The target is a DUF1801 domain-containing protein from Micrococcales, a member of a family whose name marks it as a domain of unknown function. The site lies on strands and loops of mixed character. Y50, M52, Y61, H64, W68, Y75 and P76 offer aromatic and nonpolar surface, R49, R60, K94 and K95 bring positive charge, and E79 and D96 are acidic. The binder is a nanobody, and residues in both proteins are numbered sequentially along the chain shown, not by an antibody scheme. Structures and outcomes alike are computed, not measured: each effect comes from comparing how a structure prediction model scored the interfaces.

Target sequence: MTAADTPAAATPGTVDEYVAGFPDDVRPVLEQVRDALRRALPGAEEKIRYGMPALMFADRYGIHFAGWKKHVGLYPVGELEPDLEVEVAPHRAKKDTLQFFYRDDVPYELIERVARSLAQRHTG

Starting nanobody: QVQLQESGGGLVQAGGSLRLTCALSERDTESLITGWFRQPPGKEREFVASLFSITNYTHYTDSVKGRFTISRDNAENTLYLQMNSLKTEDTAVYYCAASDVLELDRARDADYWGQGTQVTVSS

The two are predicted to dock like this:
Amino acid sequence: MTAADTPAAATPGTVDEYVAGFPDDVRPVLEQVRDALRRALPGAEEKIRYGMPALMFADRYGIHFAGWKKHVGLYPVGELEPDLEVEVAPHRAKKDTLQFFYRDDVPYELIERVARSLAQRHTG
Amino acid sequence: QVQLQESGGGLVQAGGSLRLTCALSERDTESLITGWFRQPPGKEREFVASLFSITNYTHYTDSVKGRFTISRDNAENTLYLQMNSLKTEDTAVYYCAASDVLELDRARDADYWGQGTQVTVSS
């Protein structure tokens, strides 16, 4: 079971199992991020990749999220169109990562729009 | 665009150790999957190990488990392969590799390659 900041030796096999391993106050946030990604990617396969949930939207491409002690991370999120990039700027932690802190109101609608944008650039 | 440069290869006796180093040209590449492949004499390039540094998730081919350790120093922007208990069958050109699509299980998954460094394990 993954601790929030430590990868586990035995990775959960499903996204349901992954989310179930988190505390009661974090679990609803992860489910809402998952739901936002599902809305952006209707019918996407959900799986565990590199120790975290992923929603797949093309052969190799997926959007991954992970729960941490203080935030949810979203990976990879490369450069977005200019207007959307302005909106995500407060959430950029590193070049290709976004972080959404539990103490803030997590912007699920923004997450949905980010995921939709990433999927569109890979489906041509 | 990420450029990769390996060093640390050489000649070593069986049972010995080497540490390979791969310098990455770009900072803020933690969301890449990085890893090592090797090409033994007369064989195709084969997977050795991969690392996703954000989750610290590692994956190793079976023949190196327990002997090799992949790690990354994000401050130095450097990927390592610590190779212990070396065997003659570990003789190969070792390549650093990376993928920006979070998949690096086969050579065809790599988006970026280093030039390779020769490791020769003598009996």

In the starting model, CDR1 and CDR2 of the binder cover much of the aromatic surface. I33, F52 and Y57 pack on the target's Y50, while I54 and T55 reach W68. In CDR3, L102 sits among Y50, H64, Y75 and P76, and acidic residues face R49 and R60. This was the first baseline. Each round made one replacement in the current baseline, and only a favored replacement was carried forward.

The first round tried D100R in CDR3. The binder's D100 had only a slight contact with target P76. The replacement was favored by the calculation and became part of the baseline. In the new model R100 formed a salt bridge with D96, although it also sat near the like-charged K95, and the binder's E26 gained a salt bridge with K95. The likely reason is the reversed charge, which lets position 100 pair with an acidic target residue.

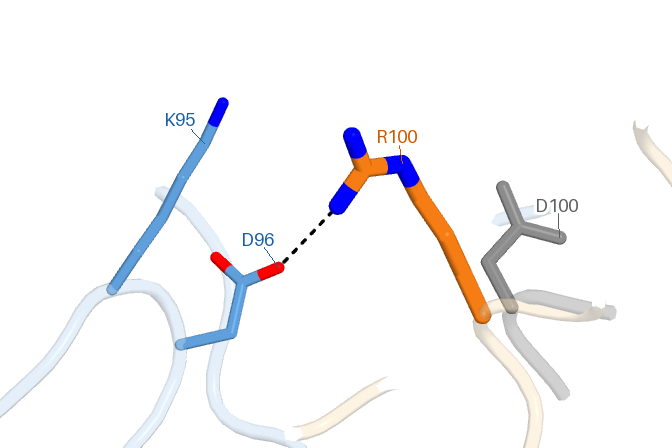
D100R in close-up, with the old side chain in gray, the new one in orange and target residues K95 and D96 in blue. In every panel, a dashed line is a polar contact in that particular model; a bond that most other predictions lack is treated as absent in the text.

Next came Y57L in CDR2. The tyrosine packed on target residues Y50 and G51. The calculation strongly disfavored the replacement, so Y57 stayed. The model did not place the leucine variant reliably, which leaves no trustworthy new contacts to read. Leucine is nonpolar but has no aromatic ring, and that loss beside Y50 probably mattered.

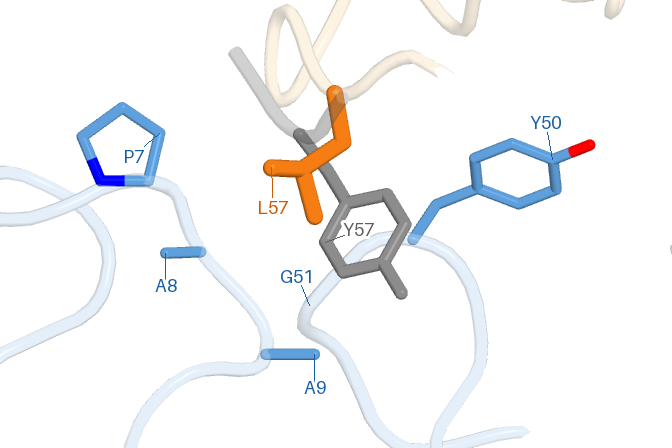
Y57L in close-up, with target residues P7, A8, A9, Y50 and G51.

The following round tested A110V, late in CDR3, where the alanine had no steady contact with the target. The calculation neither favored nor disfavored it, and the baseline was unchanged. The valine made no steady contact either, so a small gain in nonpolar bulk seems to have had nothing to act on here.

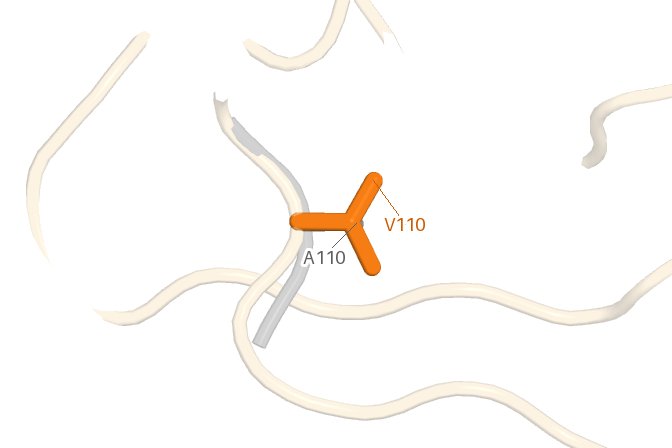
A110V in close-up, with no target residue near enough to be drawn.

I54P then replaced a CDR2 isoleucine that packed on the target's Y75 in the current baseline. By the calculation it was about even with the baseline, and I54 was kept. The proline had only a slight contact with W68, but the neighboring F52 of the binder now packed on Y75. That new nonpolar contact may have made up for the one lost.

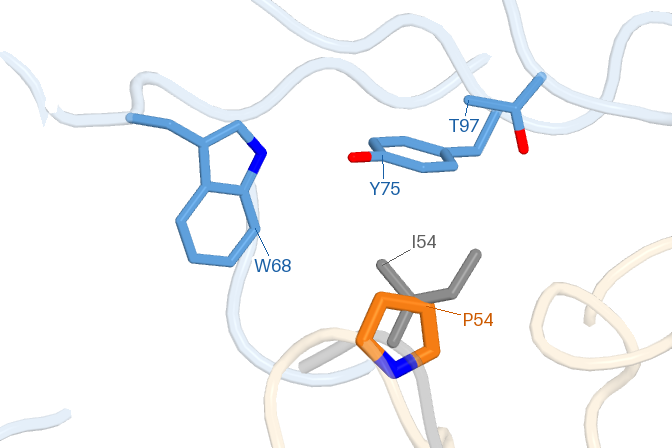
I54P in close-up, with target residues W68, Y75 and T97.

The same position was tried with I54S, again starting from an isoleucine packed on Y75. This replacement was disfavored by the calculation and not kept. Serine touched W68 and Y75 only lightly. Elsewhere, E30 packed on K94, and S31 packed on P76 and made a backbone hydrogen bond to D96, but the salt bridge between R100 and D96 disappeared. A small polar side chain is probably a poor match for two aromatic target residues, though the lost salt bridge may also have contributed.

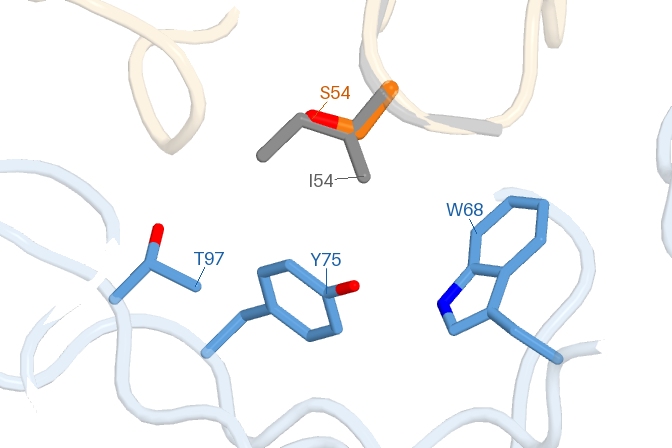
I54S in close-up, with target residues W68, Y75 and T97.

T58P came next, at a CDR2 threonine with no steady target contact. The calculation showed no clear preference, and T58 stayed. The proline touched nothing steadily, yet contacts shifted around it. S31 and S50 of the binder gained hydrogen bonds to target D96 and Y50, and F52 packed on Y75, while R100 lost its salt bridge with D96 and E103 no longer packed on R60. These gains and losses may roughly cancel.

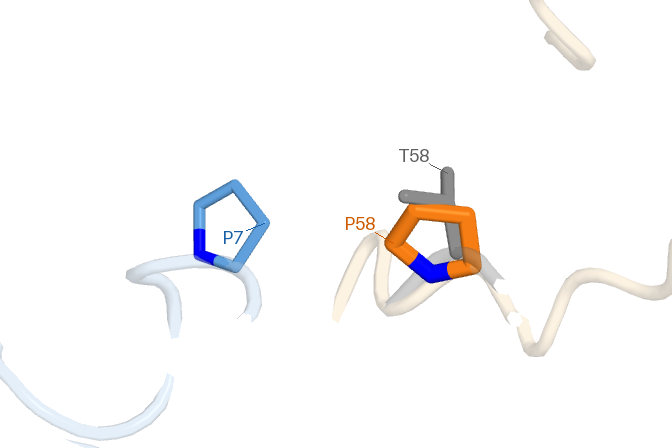
T58P in close-up, with target residue P7.

In the next round, T55L replaced a CDR2 threonine whose side chain hydrogen-bonded to the backbone of target Y50 and which also packed on W68. The calculation disfavored it, and the threonine was retained. Leucine packed on M52 and W68, but its side chain cannot hydrogen-bond, which probably counted against it. The result is not clean evidence, because R100 also lost its salt bridge with D96 and E103 its packing on R60, even as D28, E30 and S31 picked up contacts with K95, K94 and P76.

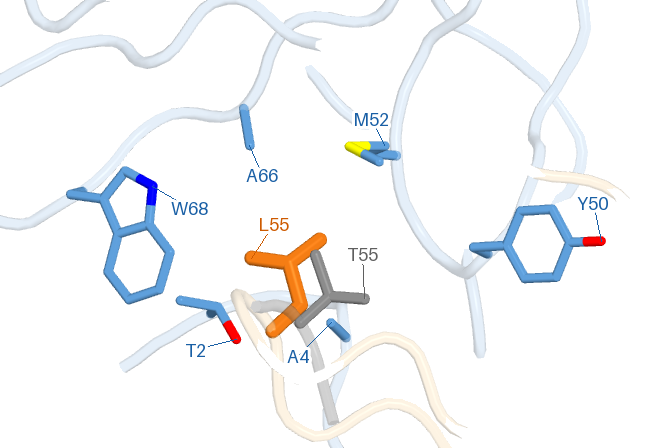
T55L in close-up, with target residues T2, A4, Y50, M52, A66 and W68.

F52W enlarged a CDR2 aromatic residue that packed on the target's Y50 and M52. It too was disfavored by the calculation, leaving F52 in place. The tryptophan kept both contacts and added Y75, so the local contacts do not explain the result. R100 did lose its salt bridge with D96, which may be part of the answer.

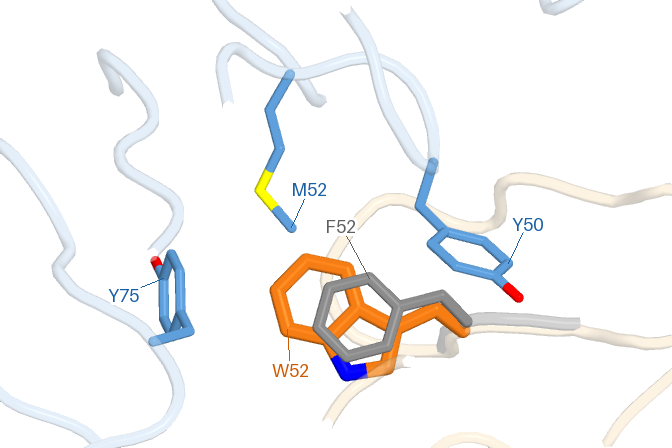
F52W in close-up, with target residues Y50, M52 and Y75.

I33L exchanged one nonpolar CDR1 side chain for another of the same size. The isoleucine packed on target Y50. The calculation strongly favored the leucine, which joined D100R in the baseline. Leucine packed on Y50 as well, and no other contact changed. The contacts therefore do not account for so large a predicted gain; a better fit of the differently branched side chain is possible but unproven.

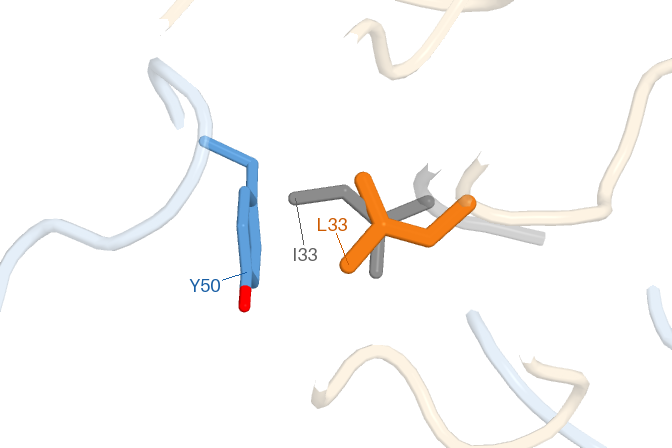
I33L in close-up, with target residue Y50.

The next replacement, R100W, returned to the arginine introduced earlier, which held a salt bridge with D96 while lying close to K95. It was strongly disfavored by the calculation, and R100 remained. The tryptophan had only a slight contact with P76. V101 and D111 gained contacts with R60, but D28 lost a hydrogen bond to the backbone of K95 and L102 lost its packing on Y75. Tryptophan carries no charge to pair with D96, a likely part of the penalty.

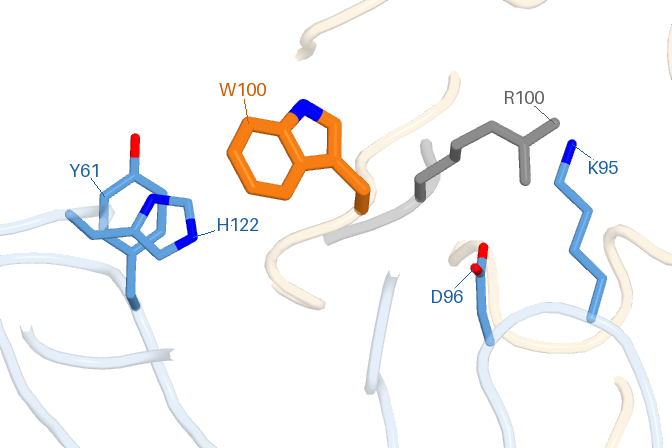
R100W in close-up, with target residues Y61, K95, D96 and H122.

V101I lengthened a CDR3 side chain that packed on target Y61. The calculation favored it, and I101 entered the baseline beside R100 and L33. Isoleucine packed on both R60 and Y61, and R100 was no longer close to the like-charged K95. The slightly larger nonpolar side chain probably helped by covering more of the target.

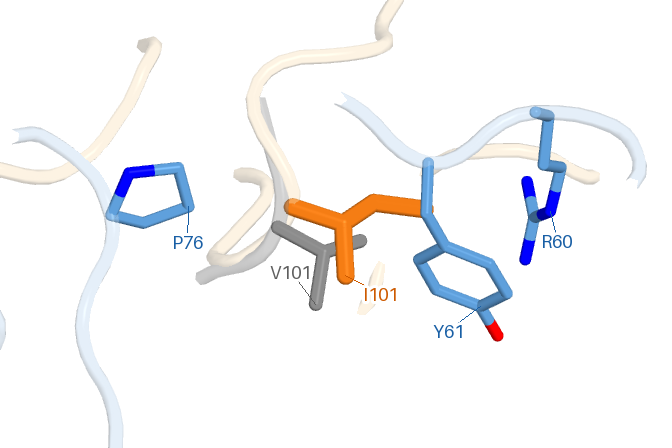
V101I in close-up, with target residues R60, Y61 and P76.

T55V revisited the threonine that hydrogen-bonded to the backbone of Y50 and packed on M52 and W68. This time the replacement was strongly disfavored by the calculation, and T55 stayed. Valine still packed on M52 and W68, but the hydrogen bond was gone, and F52 and L102 both lost their packing on Y50. D105 gained a salt bridge with R60. Valine is close to threonine in size but has no hydroxyl, so the missing hydrogen bond is a reasonable suspect.

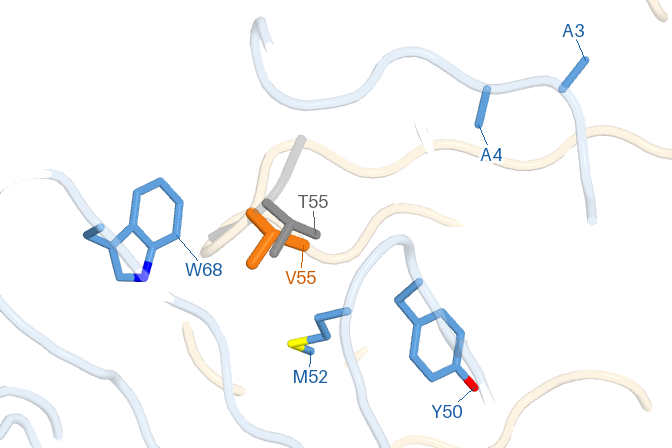
T55V in close-up, with target residues A3, A4, Y50, M52 and W68.

L104Y placed an aromatic residue in CDR3 where the leucine had no steady target contact in the current baseline. The calculation disfavored it, so L104 was kept. The tyrosine made no steady contact either. S31 exchanged its hydrogen bond to the backbone of K95 for one to D96, and L102 stopped packing on Y75. That last loss may matter, but the contacts give no firm explanation.

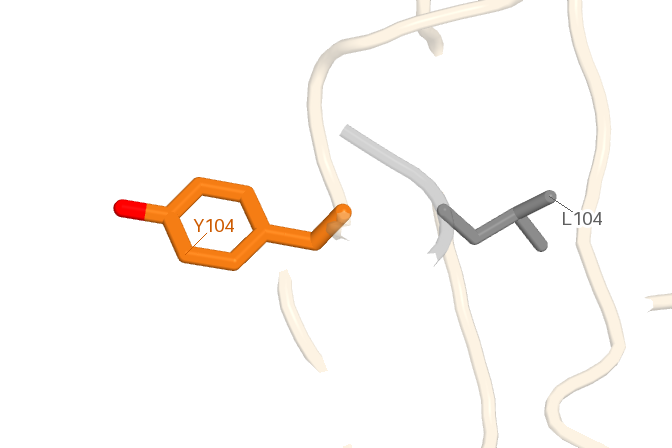
L104Y in close-up, with the old binder laid onto the new pose and no target residue near enough to be drawn.

F52L tested a smaller side chain at position 52, where phenylalanine packed on Y50, M52 and Y75. It was disfavored by the calculation, and F52 remained. Leucine kept only the contact with Y50. Farther away, D28 lost its packing on K95 and S31 its hydrogen bond to that residue's backbone. A smaller side chain without a ring probably covers this aromatic patch less well.

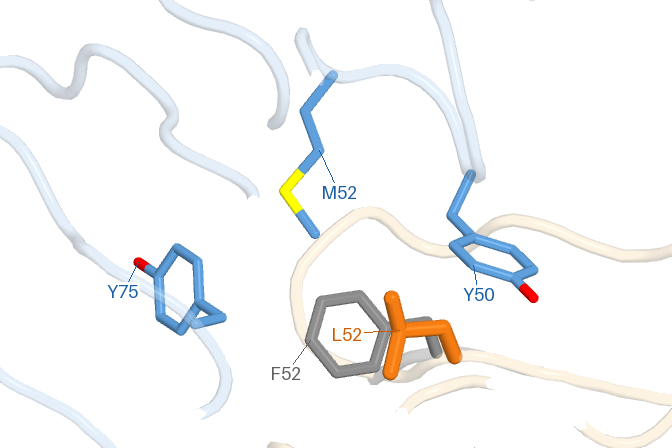
F52L in close-up, with target residues Y50, M52 and Y75.

Y57F removed only the hydroxyl from the tyrosine that packed on Y50 and G51. The calculation rated the two about equally, and Y57 was left as it was. Phenylalanine packed on the same two residues. Set against the poor result for Y57L, this suggests that the ring matters at position 57 and the hydroxyl much less.

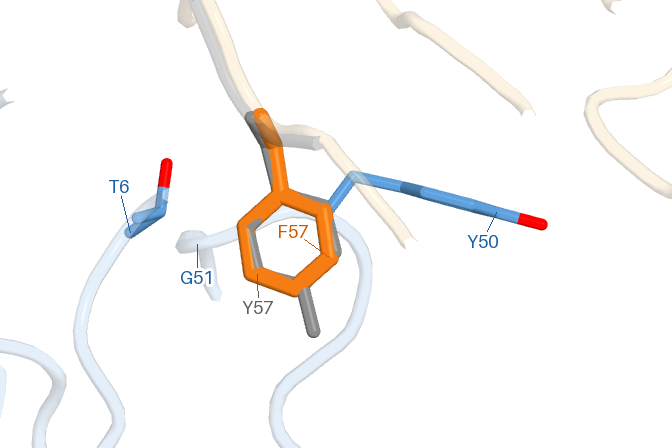
Y57F in close-up, with target residues T6, Y50 and G51.

S31D added a negative charge in CDR1, where the serine side chain hydrogen-bonded to the backbone of target K95. The replacement was favored by the calculation and carried forward. D31 packed on K94 and K95 and hydrogen-bonded to T97 and to the backbone of K95, D96 and T97. V2 and I54 also gained packing on K95 and K94, while D28 traded its side-chain contacts there for a backbone hydrogen bond with K95. An acidic residue probably suits this lysine-rich stretch.

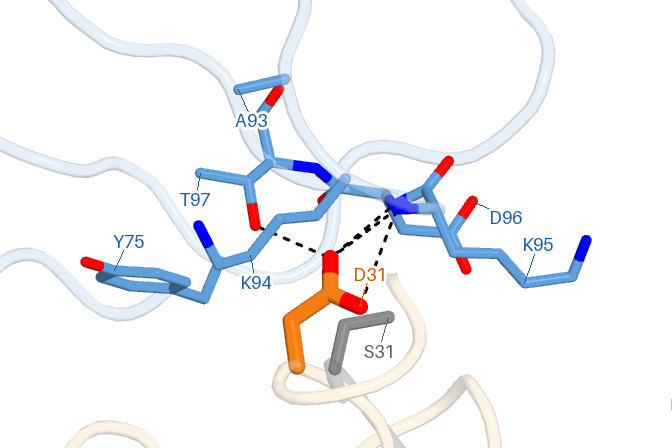
S31D in close-up, with target residues Y75, A93, K94, K95, D96 and T97.

I54R put a long, charged side chain where isoleucine packed on W68, Y75 and K94. The calculation strongly disfavored it, and I54 was retained. Arginine still packed on W68 but lost Y75 and sat near the like-charged K94. D28 gained a salt bridge with K94, while D31 lost its hydrogen bond to the backbone of K95. Placing positive charge beside a lysine is the likely problem.

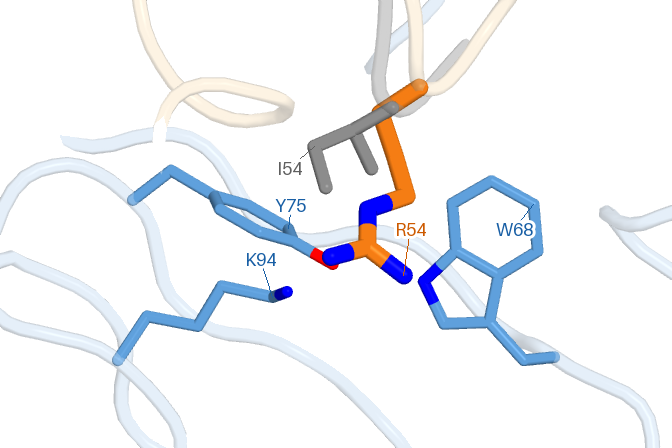
I54R in close-up, with target residues W68, Y75 and K94.

The overall best design carries S31D, I33L, D100R and V101I, and the calculation strongly favored it over the starting nanobody. Its interface is predicted with confidence, but whether it binds is unknown.

Final nanobody: QVQLQESGGGLVQAGGSLRLTCALSERDTEDLLTGWFRQPPGKEREFVASLFSITNYTHYTDSVKGRFTISRDNAENTLYLQMNSLKTEDTAVYYCAASRILELDRARDADYWGQGTQVTVSS

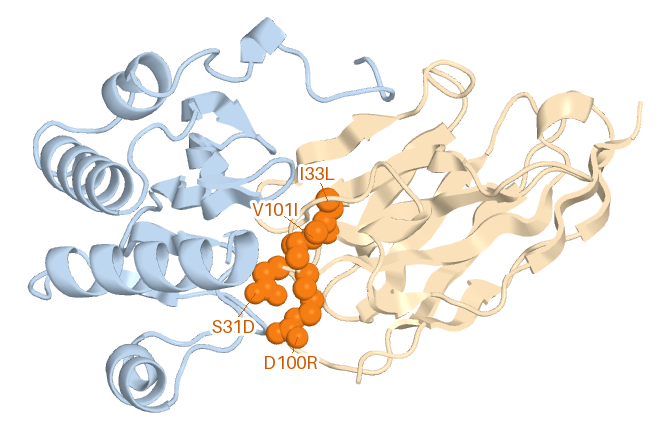
The whole final complex, with the target in pale blue, the binder in pale orange and the side chains that differ from the start as orange spheres.

For this target, the predictions favor a nonpolar and aromatic center with charges matched around it. At position 52, phenylalanine was preferred to both tryptophan and leucine, and position 57 appears to need an aromatic ring, with or without a hydroxyl. Position 54 calls for a nonpolar side chain against W68 and Y75: proline was tolerated, but serine and arginine were not. Leucine was preferred to isoleucine at 33 for reasons the contacts do not show, and isoleucine to valine at 101. Threonine is the choice at 55, probably for its hydrogen bond to the backbone of Y50, since both nonpolar substitutes lost that bond, though other contacts changed too.

Around this center, the predictions favor an acidic residue at 31, facing K94 and K95, and arginine at 100, which pairs with D96 and, in the final model, E79. That pairing cannot be the whole story, since T58P lost the salt bridge with D96 without being disfavored. L102 packs on Y50, H64, Y75 and P76, and E103, D105 and D109 form salt bridges with the target's arginines; these four look important in the model but were never varied. What to avoid is positive charge near K94, small polar side chains against W68 and Y75, and tyrosine at 104. Positions 58 and 110 make no steady contact, and the single replacement tried at each made little difference.